The target is a condensation domain-containing protein from a Gemmatimonadota bacterium.

Target sequence: MIEVFHRWIQENRIPGTLIDVHDYTHVPDGPGVLLVAHEWHLRTDEAGGRIGLEYELKREGSGTLTERLREAIVGVFAAAAALQQDTASDNPVRFATREIAFRFTDRLAVPSTEAAFEEITPELENVLAGLYGEVSIEFERVGHTRGPLTVHMKVVGDGEWNLDELIRSA

Starting minibinder sequence: MEERERERREIIEAYRGLSREEKELFLFYDYLHRRYGPDEELERALRRLASEALYQLAFPALSVTIIAAQ

All structures and binding effects here are computed predictions that experiments would have to confirm.

Does R20L+R35I strengthen the binder's hold on the target? No, predicted binding gets weaker. Both positions lie in the binder's second helix, where Arg20 has no steady target contact and Arg35 sits near the target's like-charged Arg43 and Arg103. Removing that repulsion might seem helpful, but the variant cannot be placed reliably on the target, so contacts offer no explanation. The starting design remains the baseline.

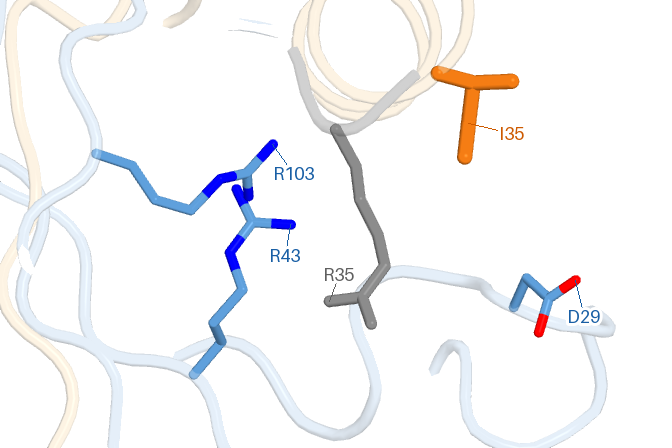
R35I near the target's Asp29, Arg43 and Arg103, with the old side chain gray, the new one orange and target residues blue. Each close-up shows one of several predicted models, with close polar atoms joined by dashes; the text follows the consensus of the predictions, so the two can differ.

Does E24R+P60I make the binder less effective? No, it is predicted to be more effective. In the second helix, Arg24 keeps the backbone hydrogen bond to the target's Tyr24 and adds a bond to the backbone of the target's Asp23. In the loop before the binder's strand, Ile60 extends proline's contact with the target's Glu56 to Leu57 and Lys58. Either the added bond or the broader packing could be responsible, and both substitutions enter the baseline.

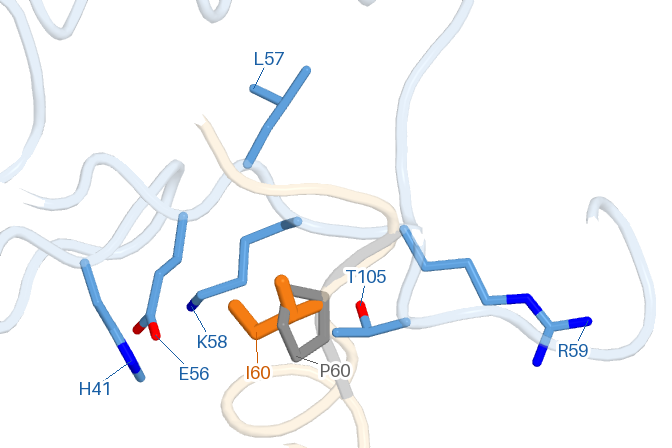
P60I among the target's Glu56, Leu57, Lys58 and Thr105.

Does R35P+V64K leave the target bound more firmly than the baseline does? No, far less firmly in the prediction, with no dependable pose. Val64, in the binder's strand, normally nestles among the target's Ala72, Ile73, Val76, Ile100 and Phe102. Lysine would bury a charge in that greasy pocket, while proline at 35 could distort the second helix. Either may be at fault, and neither is kept.

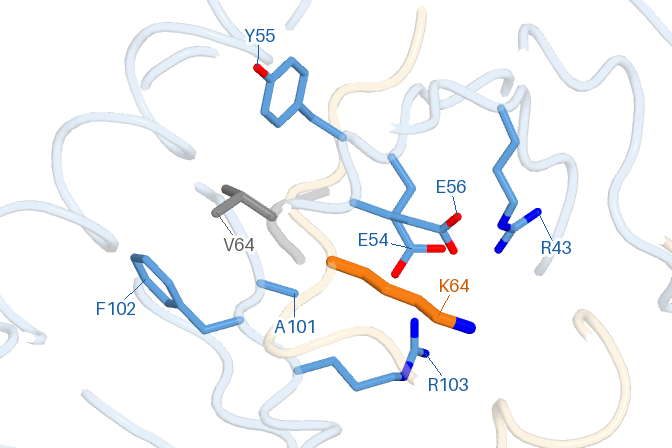
V64K laid onto the earlier design's pose, near the target's Tyr55, Ala101 and Phe102.

Should Y31F+Y36W go into affinity maturation? It is optional, since predicted binding seems unaffected. In the second helix, Phe31 gives up tyrosine's hydrogen bonds to the backbone of the target's Asp29 and Gly30, but still lies against Gly30, Pro31 and Arg43. The binder's loop residue 36 touches the target's His144 with either ring. This suggests that the ring at 31 matters more than its hydroxyl. The baseline stands.

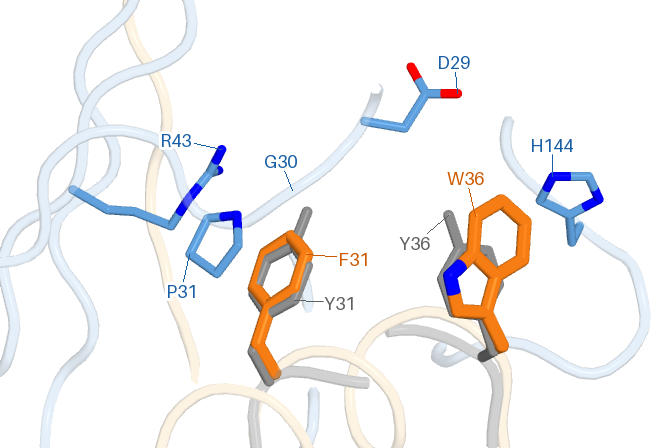
Y31F+Y36W with the target's Asp29, Gly30, Pro31, Arg43 and His144.

Does R8T+S63N tighten the binder's grip? No, modelled binding weakens. Arg8, in the first helix, forms a salt bridge with the target's Glu39 and a hydrogen bond to Thr17; the shorter threonine reaches only His38. In the binder's strand, Asn63 keeps its backbone pairing but loses serine's hydrogen bond to the target's Glu54. Both losses are plausible costs, and the pair is dropped.

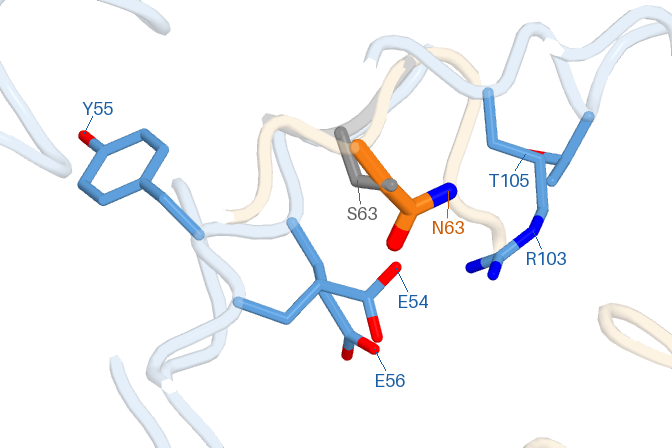
S63N beside the target's Glu54, Glu56 and Arg103.

Does R34N+Q56E render the binder less effective? No, it is computed to be about equally effective. Residue 34, in the second helix, only grazes the target's Thr105 and Pro148 as either arginine or asparagine. Glu56, in the binder's fourth helix, comes against the target's like-charged Glu60 without evident penalty. Both sites seem peripheral in this design, and the baseline is unchanged.

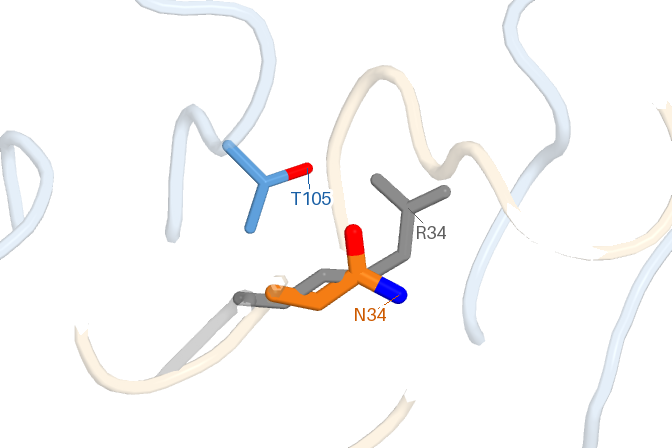
R34N near the target's Thr105.

Is the target held more firmly with L57M+I67E? No, about as firmly, by prediction. Met57, in the fourth helix, makes the same backbone hydrogen bond to the target's Lys58 as leucine. In the binder's strand, Glu67 trades packing against the target's Arg50 for a salt bridge with it, perhaps an even exchange. Neither substitution is carried forward.

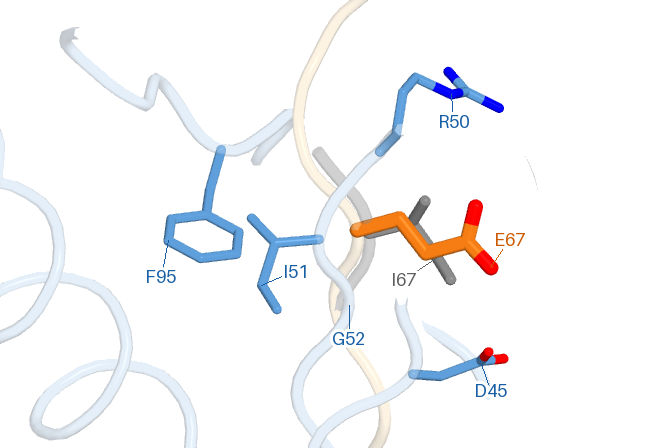
I67E beside the target's Arg50 and Ile51.

Does Y31E+A69Q belong in affinity maturation? No, it is predicted to undermine binding severely, and no trustworthy pose emerges. Glutamate removes the binder's ring from the target's Gly30, Pro31 and Arg43, and brings negative charge near Asp29. Glutamine adds bulk in the binder's tail, where Ala69 rests on the target's Ala96. The earlier tolerance of phenylalanine makes the lost ring a reasonable suspect, though this step cannot isolate it. The baseline stays.

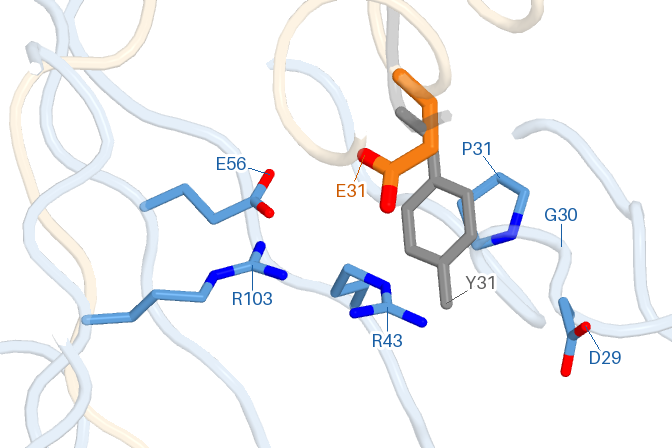
Y31E with the target's Asp29, Gly30, Pro31 and Arg43.

Does R34W+G37Y strengthen the hold on the target? No, binding is expected to weaken. The binder's Trp34 packs against the target's Thr105, which arginine only brushed. In the following loop, Tyr37 finds no lasting partner, whereas glycine lay just within reach of the target's Arg107, Arg146 and Gly147. These small changes do not explain the decline, and the pair is set aside.

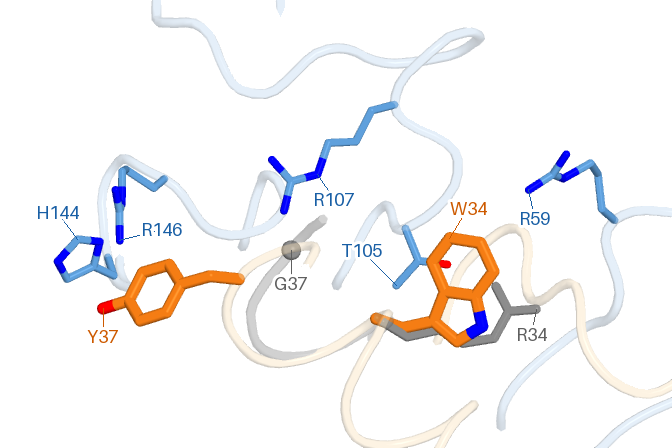
R34W+G37Y near the target's Thr105, Arg107 and Arg146.

Does R8Q+L62W make the binder less effective? Yes, the prediction is for weaker binding. The binder's Gln8 keeps the hydrogen bond to the target's Thr17 but, like threonine, loses the Glu39 salt bridge. In the strand, Trp62 retains leucine's contacts with the target's Arg68, Leu69 and Phe104 and adds packing on Leu57 and Leu65. The lost charge or crowding by the large ring may outweigh that gain, and neither substitution is kept.

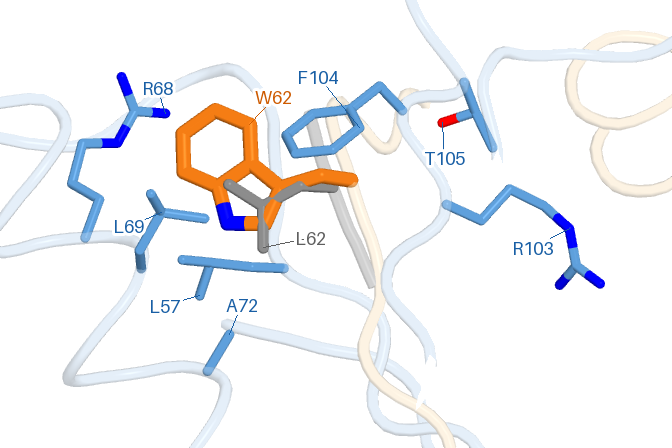
L62W among the target's Leu57, Arg68, Leu69 and Phe104.

Does L57W+Q70R leave the target more firmly bound? Yes, far more firmly in the prediction. Where leucine offered only a backbone bond, the binder's Trp57 packs against the target's Ile19 and His38 and hydrogen-bonds to both the side chain and backbone of His38. The binder's terminal Arg70 merely approaches the target's like-charged Arg94. Tryptophan, with its broad ring and hydrogen-bond donor, is the likelier contributor, although it is not tested alone. Both join the baseline.

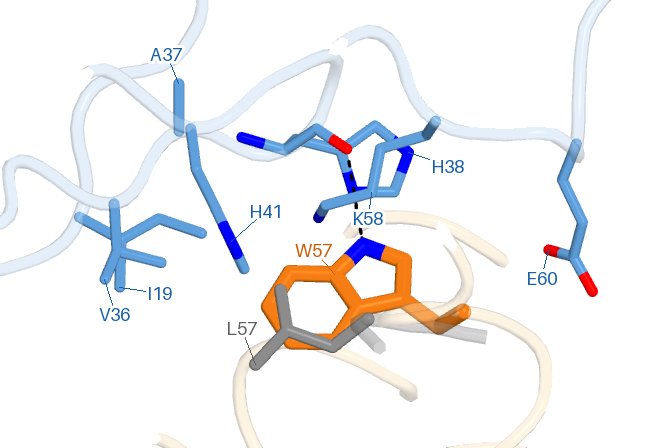
L57W with the target's Ile19, His38 and Lys58.

Should I60D+L62P be taken into affinity maturation? No, it seems to undermine predicted binding. The binder's Asp60 gains a salt bridge with the target's Arg59 but abandons the packing on Glu56, Leu57 and Lys58. In the strand, Pro62 touches the target's Leu57 but leaves Arg68, Leu69 and Phe104. One new charge pair apparently cannot repay so much lost packing, and the baseline holds.

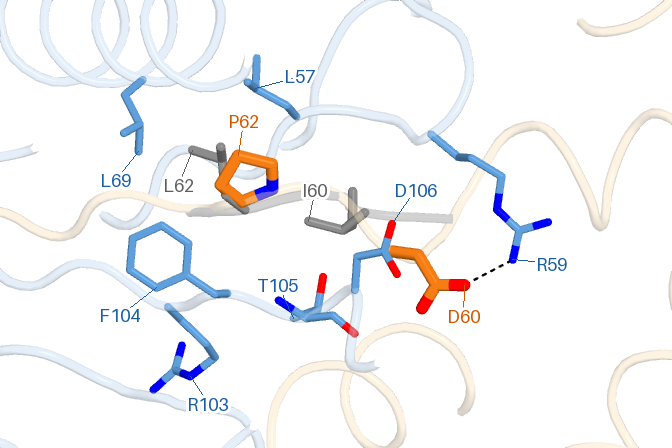
I60D+L62P near the target's Leu57, Arg59, Leu69 and Phe104.

Does F59G+S63R improve the binder's grip? No, computed binding becomes much weaker. In the binder's loop, Gly59 keeps its backbone bond with the target's Arg59, but the ring that covered Arg59 and Asp106 is gone. The binder's Arg63 forms a salt bridge with the target's Glu54 while approaching the positive Arg103. Lost packing, a floppier loop and repulsion could all contribute. The pair is discarded.

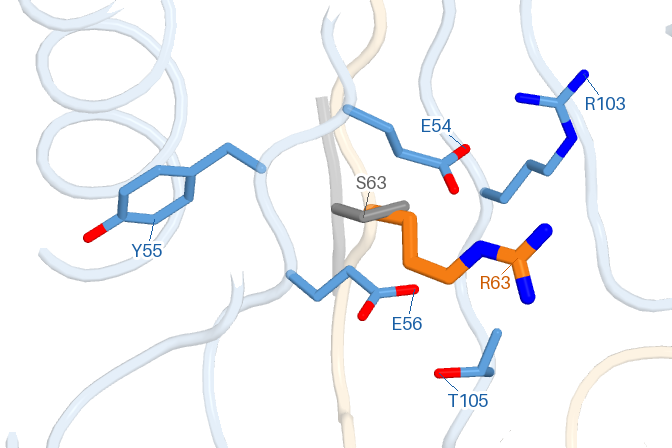
S63R near the target's Glu54, Glu56, Arg103 and Thr105.

Does G37R+I66V render the binder less effective? No, it is modelled as about equally effective. The binder's Arg37 packs against the target's Arg146 despite their shared charge. In the strand, the smaller Val66 loses the target's Phe77, Ala96 and Thr97 but keeps Val76, Phe95 and Ile100. That pocket seems to tolerate some trimming, and the baseline is unchanged.

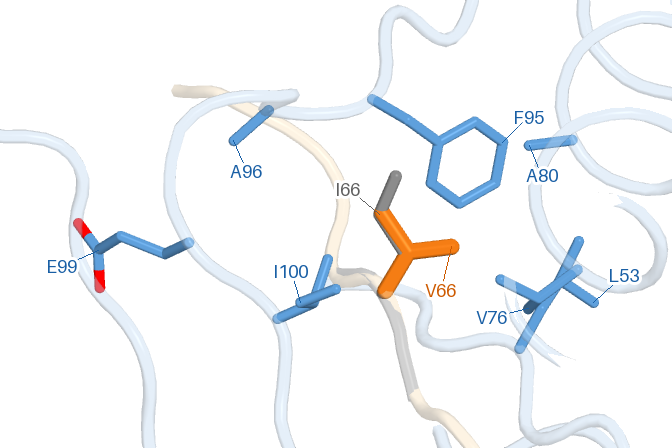
I66V among the target's Val76, Phe95 and Ile100.

Is the target bound more firmly with K23L+L27V? No, far less firmly, according to the prediction. In the second helix, Leu23 gains packing on the target's His22, while Val27 lets go of His22 and Val36, keeps Leu34 and meets Tyr24 and His41. The binder's Tyr15 also loses its hold on the target's Asp20. The shorter residue at 27 may shift how both helices sit, although Leu23 could share the blame. Neither is kept.

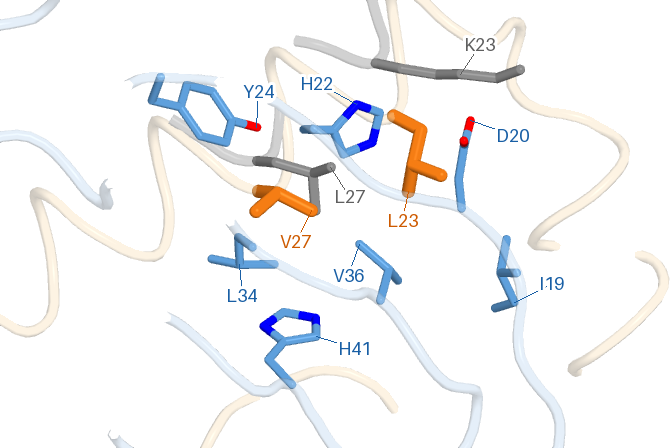
K23L+L27V with the target's His22, Tyr24, Leu34, Val36 and His41.

Should R8K+T65I go into affinity maturation? Yes, it seems to boost predicted binding. Unlike threonine and glutamine, the binder's Lys8 preserves the salt bridge with the target's Glu39, and it also bonds to and packs on Thr17. In the strand, Ile65 extends threonine's packing from the target's Glu54 to Ala101 and Arg103, probably exploiting the nonpolar stems of those charged side chains. Credit cannot be divided, and both enter the baseline.

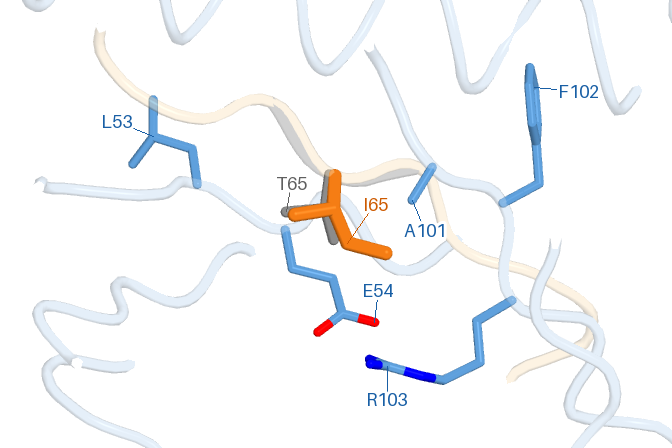
T65I among the target's Glu54, Ala101 and Arg103.

Does R34A+I66L strengthen the binder's hold? No, predicted binding gets weaker. In this baseline, the binder's Arg34 makes a salt bridge with the target's Glu56 and packs on Thr105, and alanine forfeits both. The binder's Leu66 stays in its pocket but loses the target's Ala80 and Ala96. Valine was tolerated without those two contacts, so the lost bridge or leucine's different branching seems the likelier cause. The baseline stays.

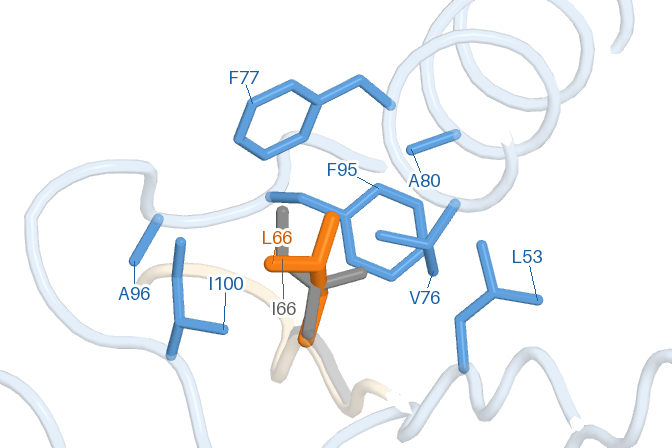
I66L among the target's Val76, Phe77, Ala80, Phe95 and Ala96.

Does L62E+S63V make the binder less effective? Yes, it is predicted to be much less effective. The binder's Glu62 forms a salt bridge with the target's Arg68, while Val63 takes over Leu62's backbone bond with the target's Leu57 and its packing on Leu69 and Phe104. The strand appears to slip by one residue, perhaps to keep a nonpolar side chain in that pocket. The pair is dropped.

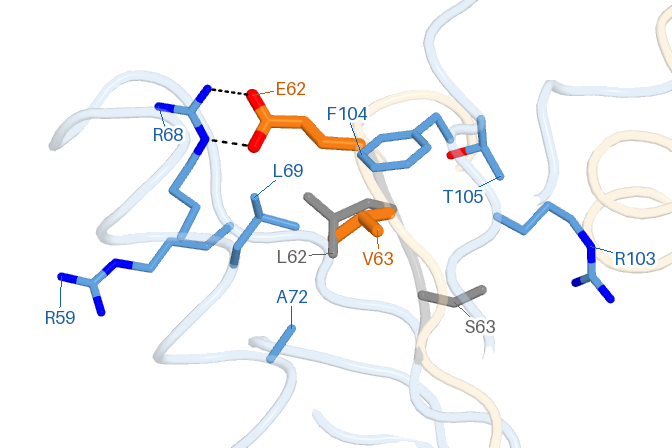
L62E+S63V near the target's Arg68, Leu69 and Phe104.

Does A61S+L62E leave the target more firmly bound? No, less firmly in the model. Here the strand stays in register, and the binder's Ser61 and Glu62 both bond to the target's Arg68. However, Ser61 loses the backbone pairing with the target's Asp106, Glu62 loses Leu69, and the binder's Trp57 loses Ile19 and a hydrogen bond to His38. New polar bonds again seem a poor exchange for nonpolar packing, and neither substitution is kept.

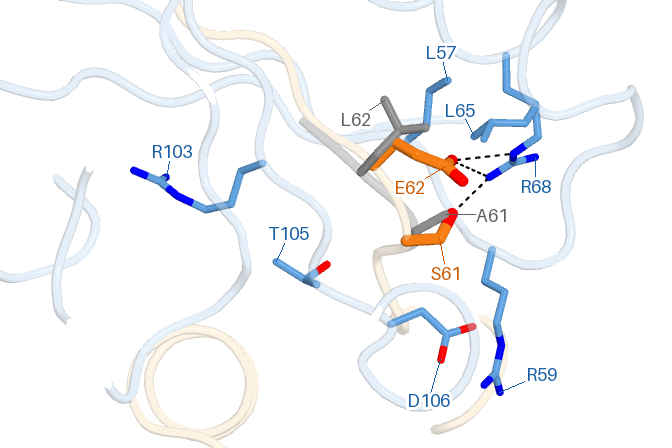
A61S+L62E with the target's Leu57, Leu65, Arg68 and Asp106.

The best design overall carries R8K+E24R+L57W+P60I+T65I+Q70R. It has a confidently modelled interface and is predicted to bind far better than the start.

Final sequence: MEEREREKREIIEAYRGLSREEKRLFLFYDYLHRRYGPDEELERALRRLASEALYQWAFIALSVIIIAAR

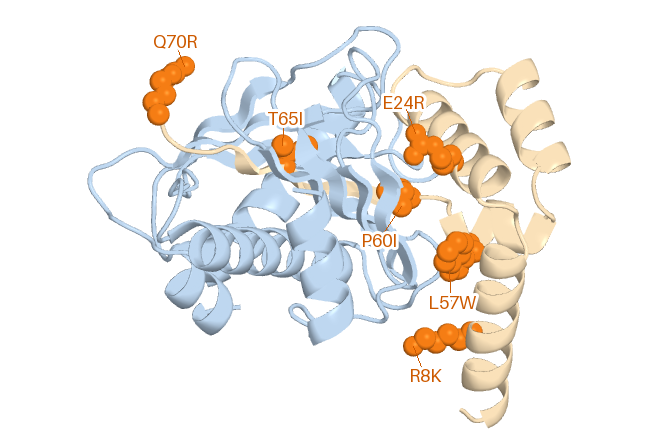
The final complex, with the target pale blue, the binder pale orange and the side chains changed from the start as orange spheres.

What, then, does this target want from a binder? The predictions favor a strand, binder residues 61 to 67, whose backbone pairs with target strands on both sides. Its pocket-facing residues should be nonpolar and well sized: leucine at 62, valine at 64, and isoleucine or valine at 66. Between them, the favored designs have a small serine at 63 and isoleucine at 65. Leading into the strand, they have tryptophan at 57 against the target's Ile19 and His38, phenylalanine at 59 and isoleucine at 60.

On the binder's first two helices, the predictions favor a positive residue at 8 for the target's Glu39, leucine at 27, an aromatic ring at 31, and arginines at 24 and 34. They disfavor charges in the strand's pockets, proline in the strand or second helix, and salt bridges bought at the cost of extensive packing. Since every step changes two residues, each single-position preference remains an inference.